The target is the virus protein phiCh1-VP81.

Target sequence: MTEEIDVHVTATAKSKAFRMYTERELVDIARSAYRGDLRTFQKGNQSEFHALSEDYAVVIKPENGGLVVITQMHQHEDYNRAEVYRYVDSIRSASTDDRGDRRVES

Starting nanobody, numbered sequentially along the chain: QVQLVESGGGLVQAGGSLRLSCAVSGRTFRVYAVGWFRQAPGKEREFVAGIRASGGKTYVADSAKGRFTISRDNAKNSVYLQMDSLKPEDTALYYCAATDLLLGGGERGFYEADYWGQGTQVTVSS

A model of the two together, with the target as the first chain:
């Protein structure tokens, strides 16, 4: 079986669960974005990623070999603003290991 | 790459019931919201019902409320449309559609779905 990346969900993200995603759902979404199953955008040249899930955006930051879900929000950002956001195939790919041998999927 | 296969259509008399199935294959089913649409000859395609990827929230068009129920089974990678109290006006080709983006939140978001099935015919006789 495949080991799943560790995910920590902040108090801020959990506080919005009554109207949005629960902690368990946020963990699943973060793992999906990590694998490349969700449309995901990197903010600037930073380690902050916005994974788009339905009508929400889940804000994720890789830390210490895992992922942190910083917050969740209704989608308000214009992800077509290329000066702010860069589409990535996955958080895993954008966090690039030393190997460099990867398959790009559009 | 996601493929959708509808089944369960057929001929049924008014007042009867049918259950449509949408089998979703490809990568991760769990991230997709799935909707059902229908199109009768000479009419525009219209939304019937939809279900979110997470949380199980559903949307049902006014013309189908109280008669149609949508559900999903993540273990079988399938979405179902239970259609009860069928009327001749329900006669149409029924399509399922899948998307991981649901902009606008409700029924409108399903119209922009990325993946569409080929459809299954439902015919309701008087």
């Amino acid at each position: 079986m495949t080991e799943e990346i560790d995910v920590h969900v902040t108090a801020t993200a959990k506080s919005k669960a009554f109207r949005m995603y629960t902690e368990r759902e946020l963990v699943d979404i973060a793992r999906s974005a990590y694998r490349g199953d969700l449309r995901t955008f990197q903010k600037g040249n930073q380690s902050e990623f916005h994974a788009l899930s339905e009508d929400y955006a889940v804000v994720i930051k890789p830390e210490n070999g895992g992922l942190v879900v910083i917050t969740q929000m209704h989608q308000h950002e214009d992800y077509n603003r290329a000066e702010v956001y860069r589409y990535v195939d996955s958080i895993r790919s954008a966090s690039t290991d030393d190997r460099g041998d990867r398959r790009v999927e559009s | 790459q996601v493929q959708l296969v509808e089944s369960g259509g057929g001929l049924v008399q008014a007042g009867g019931s049918l259950r449509l199935s949408c089998a979703v294959s490809g990568r991760t089913f769990r991230v997709y919201a799935v909707g059902w649409f229908r199109q009768a000859p000479g009419k525009e395609r219209e939304f019937v019902a939809g279900i979110r990827a997470s949380g199980g929230k559903t949307y049902v068009a006014d013309s189908a409320k109280g008669r149609f129920t949508i559900s999903r089974d993540n273990a079988k990678n399938s979405v179902y449309l239970q259609m009860d109290s069928l009327k001749p006006e329900d006669t149409a080709l029924y399509y399922c559609a899948a998307t991981d983006l649901l902009l606008g939140g409700g029924e409108r978001g399903f119209y922009e779905a990325d993946y569409w099935g080929q459809g299954t015919q439902v015919t309701v006789s008087s």

All structures and binding effects described here are computed, and none has been measured.

## Mutant 1: R52S and L101I

With the starting design as the parent (the best design so far), R52S plus L101I sharply lowers predicted affinity. In the parent, CDR2 residue R52 forms salt bridges with target E54 and D55, while CDR3 residue L101 packs against target R39 and L52. The mutant has no reliable pose, and either change could be responsible.

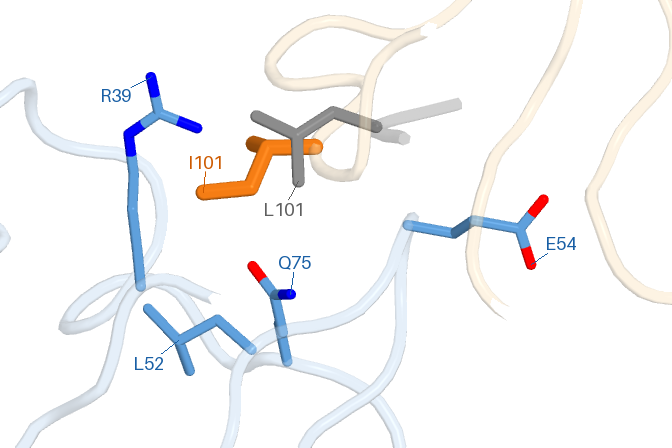
L101I near target R39, L52 and E54, with the old side chain gray, the new one orange and target residues blue. Dashes in these pictures mark polar contacts in a single prediction; only those that persist from model to model count as bonds in the text.

## Mutant 2: A33G and R52V

The A33G/R52V mutant is predicted to bind far more weakly than the parent. In CDR1, A33 only grazes target E54. Valine cannot replace the salt bridges of R52, which makes that change the likelier cause, although no dependable pose emerges.

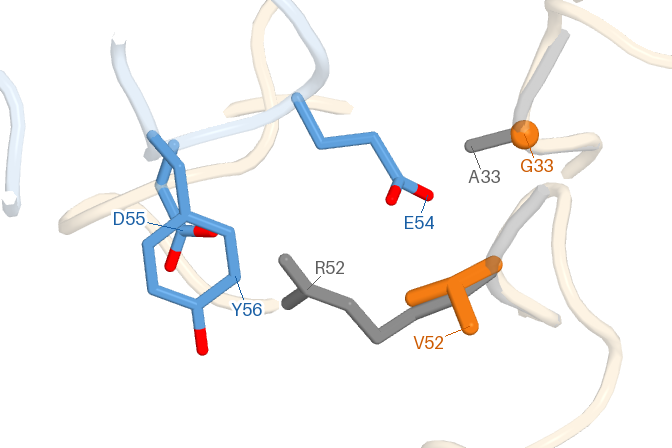
A33G and R52V overlaid on the parent pose, near target E54, D55 and Y56.

## Mutant 3: L101I and L102I

For predicted binding, L101I with L102I is a step backward. CDR3 residue L102 packs against target E54 and hydrogen-bonds to it backbone to backbone. Isoleucine branches closer to the main chain than leucine and may disturb this stretch, but the mutant's placement is uncertain.

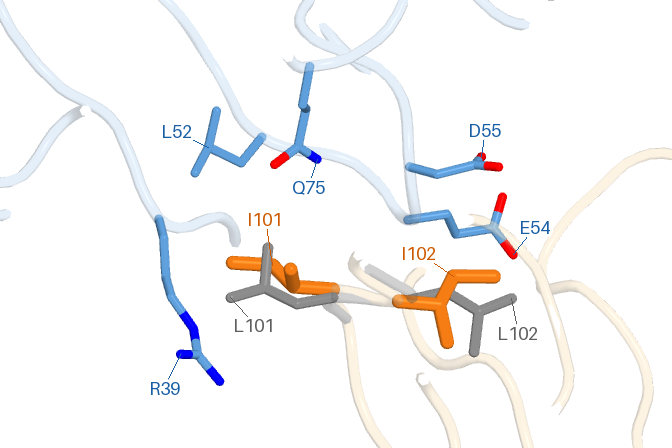
L101I and L102I overlaid on the parent pose, near target R39, L52 and E54.

## Mutant 4: R52F

Relative to the parent, R52F greatly reduces computed affinity and leaves no reliable pose. Phenylalanine offers bulk but no charge to pair with target E54 and D55. This single change suggests that the acidic loop needs the arginine's salt bridges.

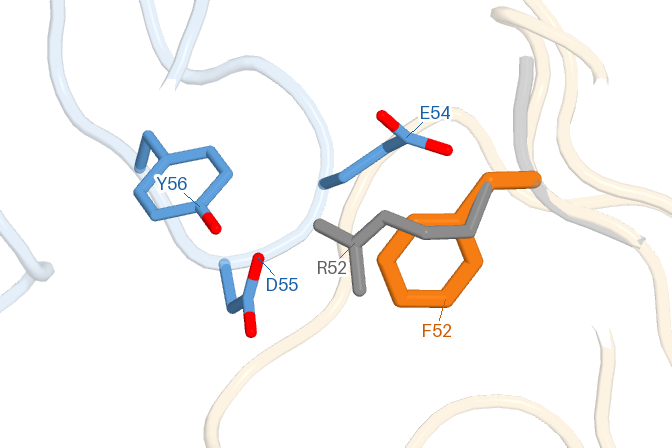
R52F overlaid on the parent pose, near target E54, D55 and Y56.

## Mutant 5: L102R

The L102R mutant is expected to bind much more weakly than the parent. Although L102 lies against acidic target E54, its contacts are packing and a backbone hydrogen bond. The position may need a nonpolar side chain, but there is no trustworthy pose to confirm this.

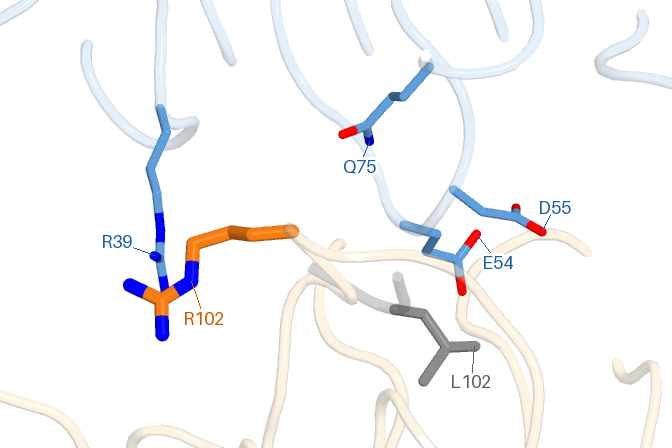
L102R overlaid on the parent pose, near target R39, E54 and D55.

## Mutant 6: Y111R and D114E

In modelled binding, Y111R with D114E is an improvement. Both lie in CDR3. Position 111 makes no steady target contact before or after, and the longer E114 keeps the salt bridge that D114 makes with target R39. Binder S54 loses its packing against target Y21. These contacts do not explain the gain. Both changes enter the parent.

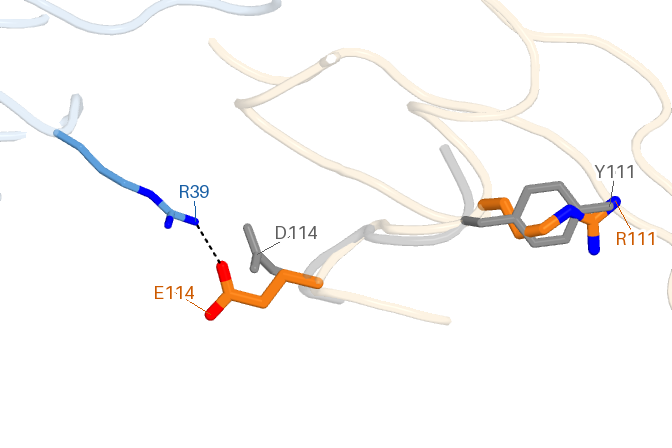
Y111R and D114E, with target R39.

## Mutant 7: T28Y and S54K

Against the new parent, T28Y plus S54K markedly lowers predicted affinity. CDR1 residue T28 rests on target D37, and CDR2 residue S54 on target E25 in a helix. Both replacements are larger, and lysine could in principle pair with that glutamate, but no credible pose forms and their effects cannot be separated.

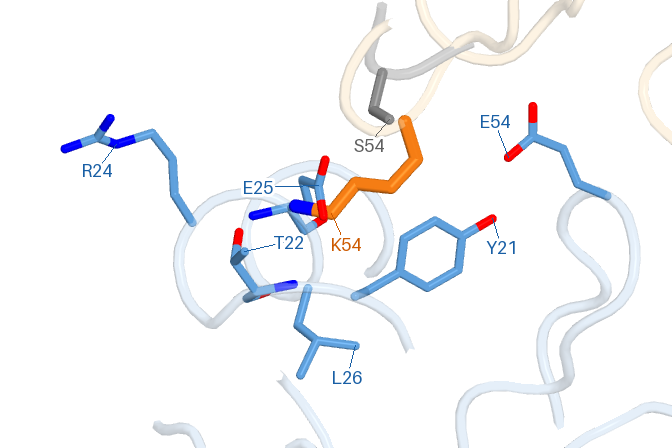
S54K overlaid on the parent pose, near target Y21, E25 and E54.

## Mutant 8: S54D

The S54D mutant is computed to bind far more weakly than the parent. It puts a negative charge where serine touches target E25. Repulsion is a plausible cause, though the bound position remains unresolved.

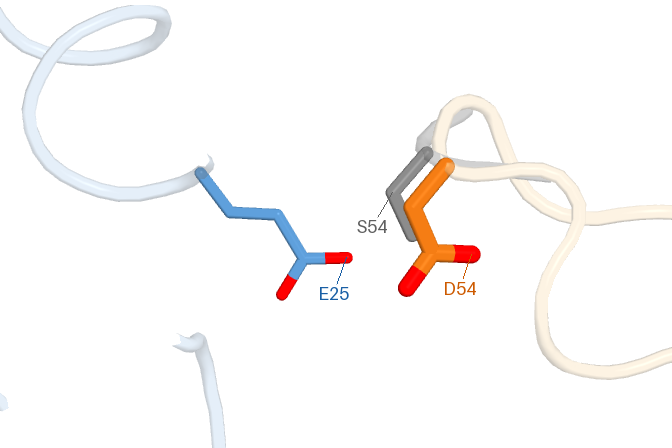
S54D overlaid on the parent pose, beside target E25.

## Mutant 9: V31I and R52A

For predicted binding, V31I with R52A is a large setback. CDR1 residue V31 packs against target L38, and isoleucine preserves its nonpolar character. Alanine cannot bridge to target E54 and D55, so R52A probably accounts for the loss of a reliable pose, though V31I is not tested alone.

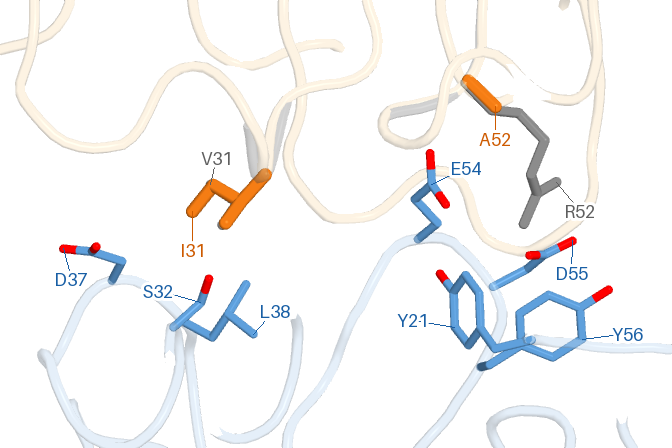
V31I and R52A overlaid on the parent pose, near target L38, E54 and D55.

## Mutant 10: S54Y

With the parent as the baseline, S54Y raises predicted affinity. Serine packs only against target E25, whereas tyrosine covers target Y21, E25, D28 and I29 and hydrogen-bonds to D28. The ring appears to suit this partly nonpolar surface while its hydroxyl satisfies an acidic neighbor. S54Y is carried forward.

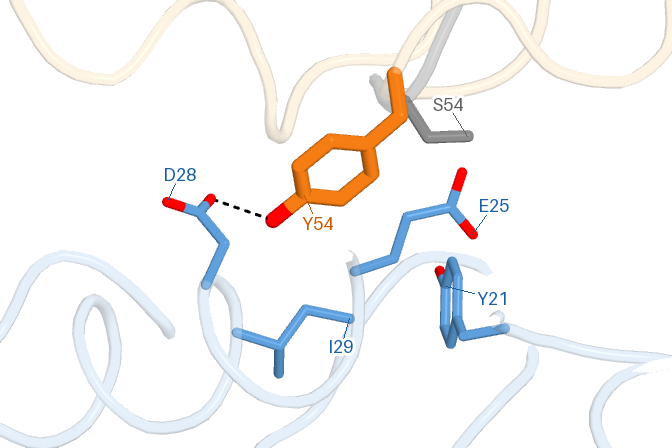
S54Y with target Y21, E25, D28 and I29.

## Mutant 11: Y54W

The Y54W mutant and the parent are expected to bind about equally. The pose shifts, and tryptophan extends the packing to target S32 and L38. It hydrogen-bonds to target S53 instead of D28, while binder G55 gains a backbone hydrogen bond to target E25. Either large aromatic seems to serve, and the parent keeps Y54.

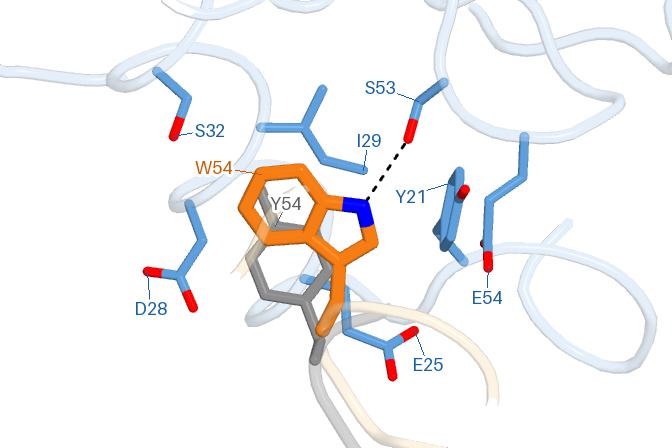
Y54W near target Y21, D28, S32 and S53, with the parent overlaid on the new pose.

## Mutant 12: T28A and D100S

In computed binding, T28A with D100S is a step forward. A28 still packs against target D37. In CDR3, S100 gives up the aspartate's salt bridge with target R39 but keeps the backbone pairing with target E54. The pose shifts, and binder R27 gains a hydrogen bond to the backbone of target R35. The smaller side chains may let the loops settle better, though neither can be credited alone. Both join the parent.

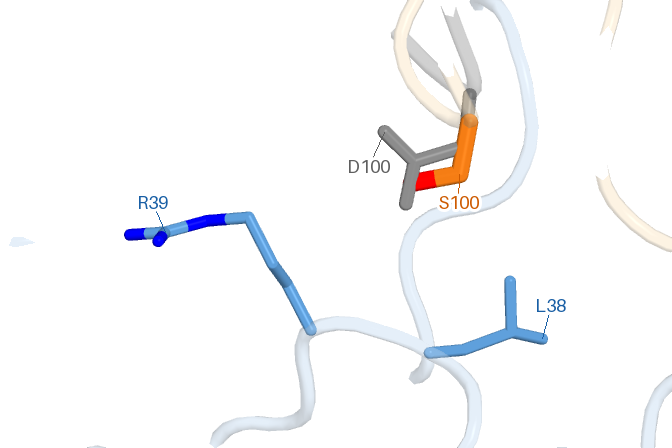
D100S near target L38 and R39.

## Mutant 13: Y54A and L103F

Compared with the parent, Y54A plus L103F lowers predicted affinity. Alanine still touches target Y21 and E25 but loses target D28 and I29, including the hydrogen bond. In CDR3, L103 only brushes target E54 and Q75, and F103 only Q75, so removing the tyrosine is the likelier cause.

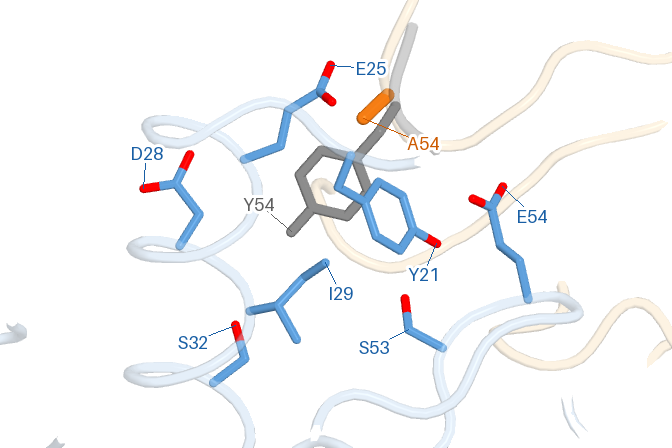
Y54A near target Y21, E25, D28 and I29.

## Mutant 14: A28T and Y54S

The A28T/Y54S mutant, which restores two starting residues, is predicted to bind much more weakly than the parent. S54 hydrogen-bonds to target E25 but no longer reaches target D28 or I29, and T28 merely skims target S32, R35 and D37. Binder R27 also loses its bond to target R35, and binder L101 its packing on target R39. The interface thus appears to loosen beyond the changed sites.

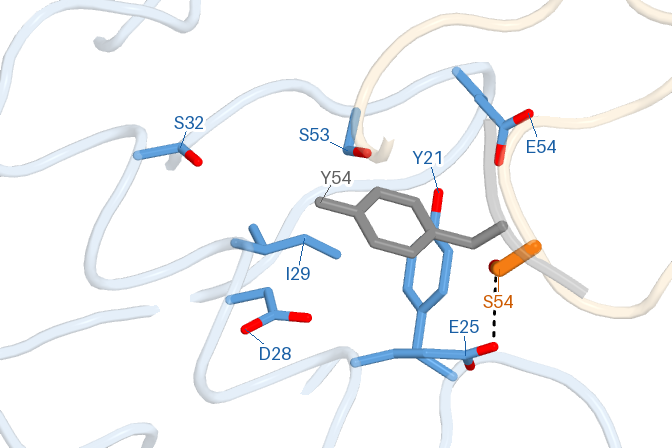
Y54S near target Y21, E25, D28 and I29.

## Mutant 15: R27Q and L102M

For modelled binding, R27Q with L102M is neither a gain nor a loss. In CDR1, glutamine gives up the salt bridge with target D37 and the bond to the target R35 backbone. It also removes a positive charge close to R35, which may compensate. M102 keeps the packing and backbone pairing with target E54. The parent is retained.

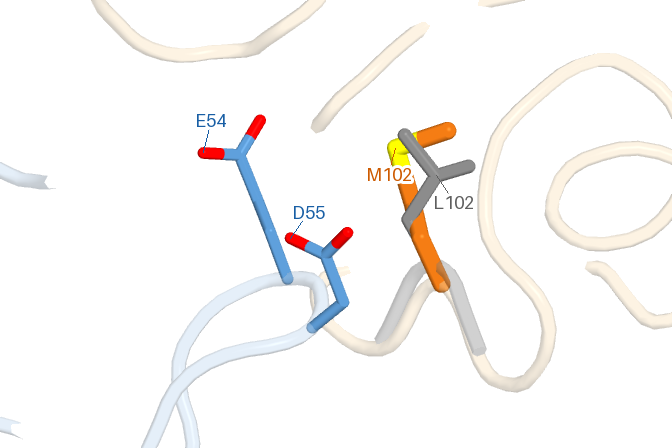
L102M beside target E54 and D55.

## Mutant 16: A33K and L102P

Relative to the parent, A33K plus L102P steeply reduces predicted affinity, and no dependable pose is found. Proline lacks an amide hydrogen and constrains the main chain, so it could break the backbone pairing of L102 with target E54. Lysine may also be too large where A33 lightly touches that same residue.

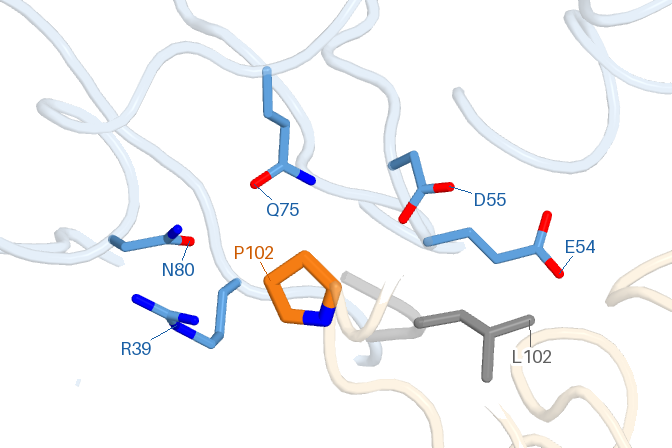
L102P overlaid on the parent pose, near target R39, E54 and D55.

## Mutant 17: A28L and Y54R

The A28L/Y54R mutant is expected to bind far more weakly than the parent. L28 still contacts target D37, but the pose shifts and binder R27 loses its bond to target R35. R54 packs only against target Y21 and E25 and forms no salt bridge. Positive charge seems a poor substitute for the ring, although L28 may share the blame.

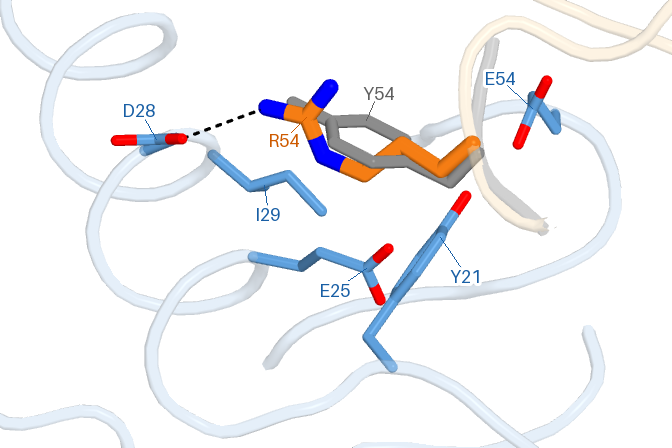
Y54R near target Y21, E25, D28 and I29, with the parent overlaid on the new pose.

## Mutant 18: S100T and L102F

In predicted binding, S100T with L102F is about level with the parent. T100 adds packing against target L38, F102 packs on target E54 as leucine does, and both keep their backbone bonds to E54. Preserving that pairing may matter more than the added bulk. Neither change is kept.

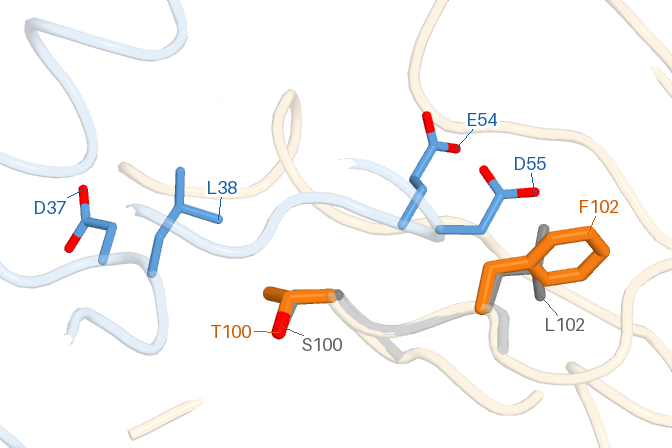
S100T and L102F near target L38, E54 and D55.

## Final design

The best design is mutant 12, which carries T28A, S54Y, D100S, Y111R and D114E. Its interface is modelled with confidence, and it is predicted to bind far more tightly than the starting nanobody.

Final sequence: QVQLVESGGGLVQAGGSLRLSCAVSGRAFRVYAVGWFRQAPGKEREFVAGIRAYGGKTYVADSAKGRFTISRDNAKNSVYLQMDSLKPEDTALYYCAATSLLLGGGERGFREAEYWGQGTQVTVSS

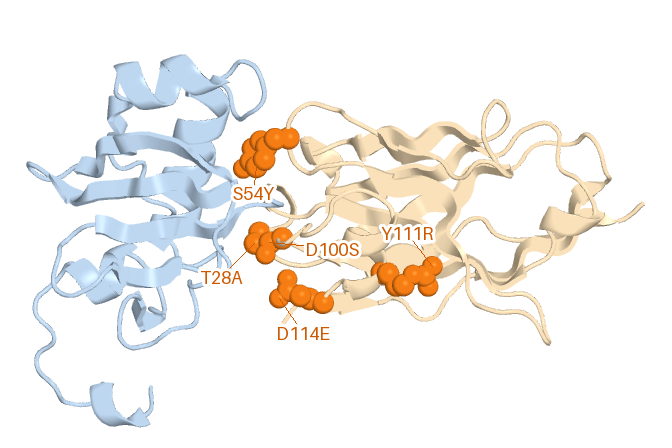
The final complex, with the target pale blue, the binder pale orange and side chains that differ from the start as orange spheres.

## What the predictions favor

The interface centers on the target's acidic E54–D55 loop. The predictions favor arginine at binder position 52 to bridge these residues, and backbone hydrogen bonds to target E54 from binder positions 53, 100 and 102. Serine or threonine suits position 100, where a salt bridge appears dispensable. Leucine, methionine or phenylalanine suits position 102, whereas arginine is disfavored and proline probably is too. The paired isoleucines at 101 and 102 also fare worse than leucines.

Against the target surface formed by Y21, E25, D28 and I29, binder position 54 is best filled by tyrosine or tryptophan. Small or charged residues there accompany weaker predicted binding. In binder CDR1, the favored design places a small alanine at 28 against target D37 and valine at 31 against target L38, while R27 appears replaceable. Binder R111 and E114 are favored as a pair, for reasons the contacts leave open.

Overall, the predictions favor keeping binder R52, preserving the backbone pairing and covering the target helix with an aromatic ring. They discourage adding positive charge simply because an acidic target residue lies nearby.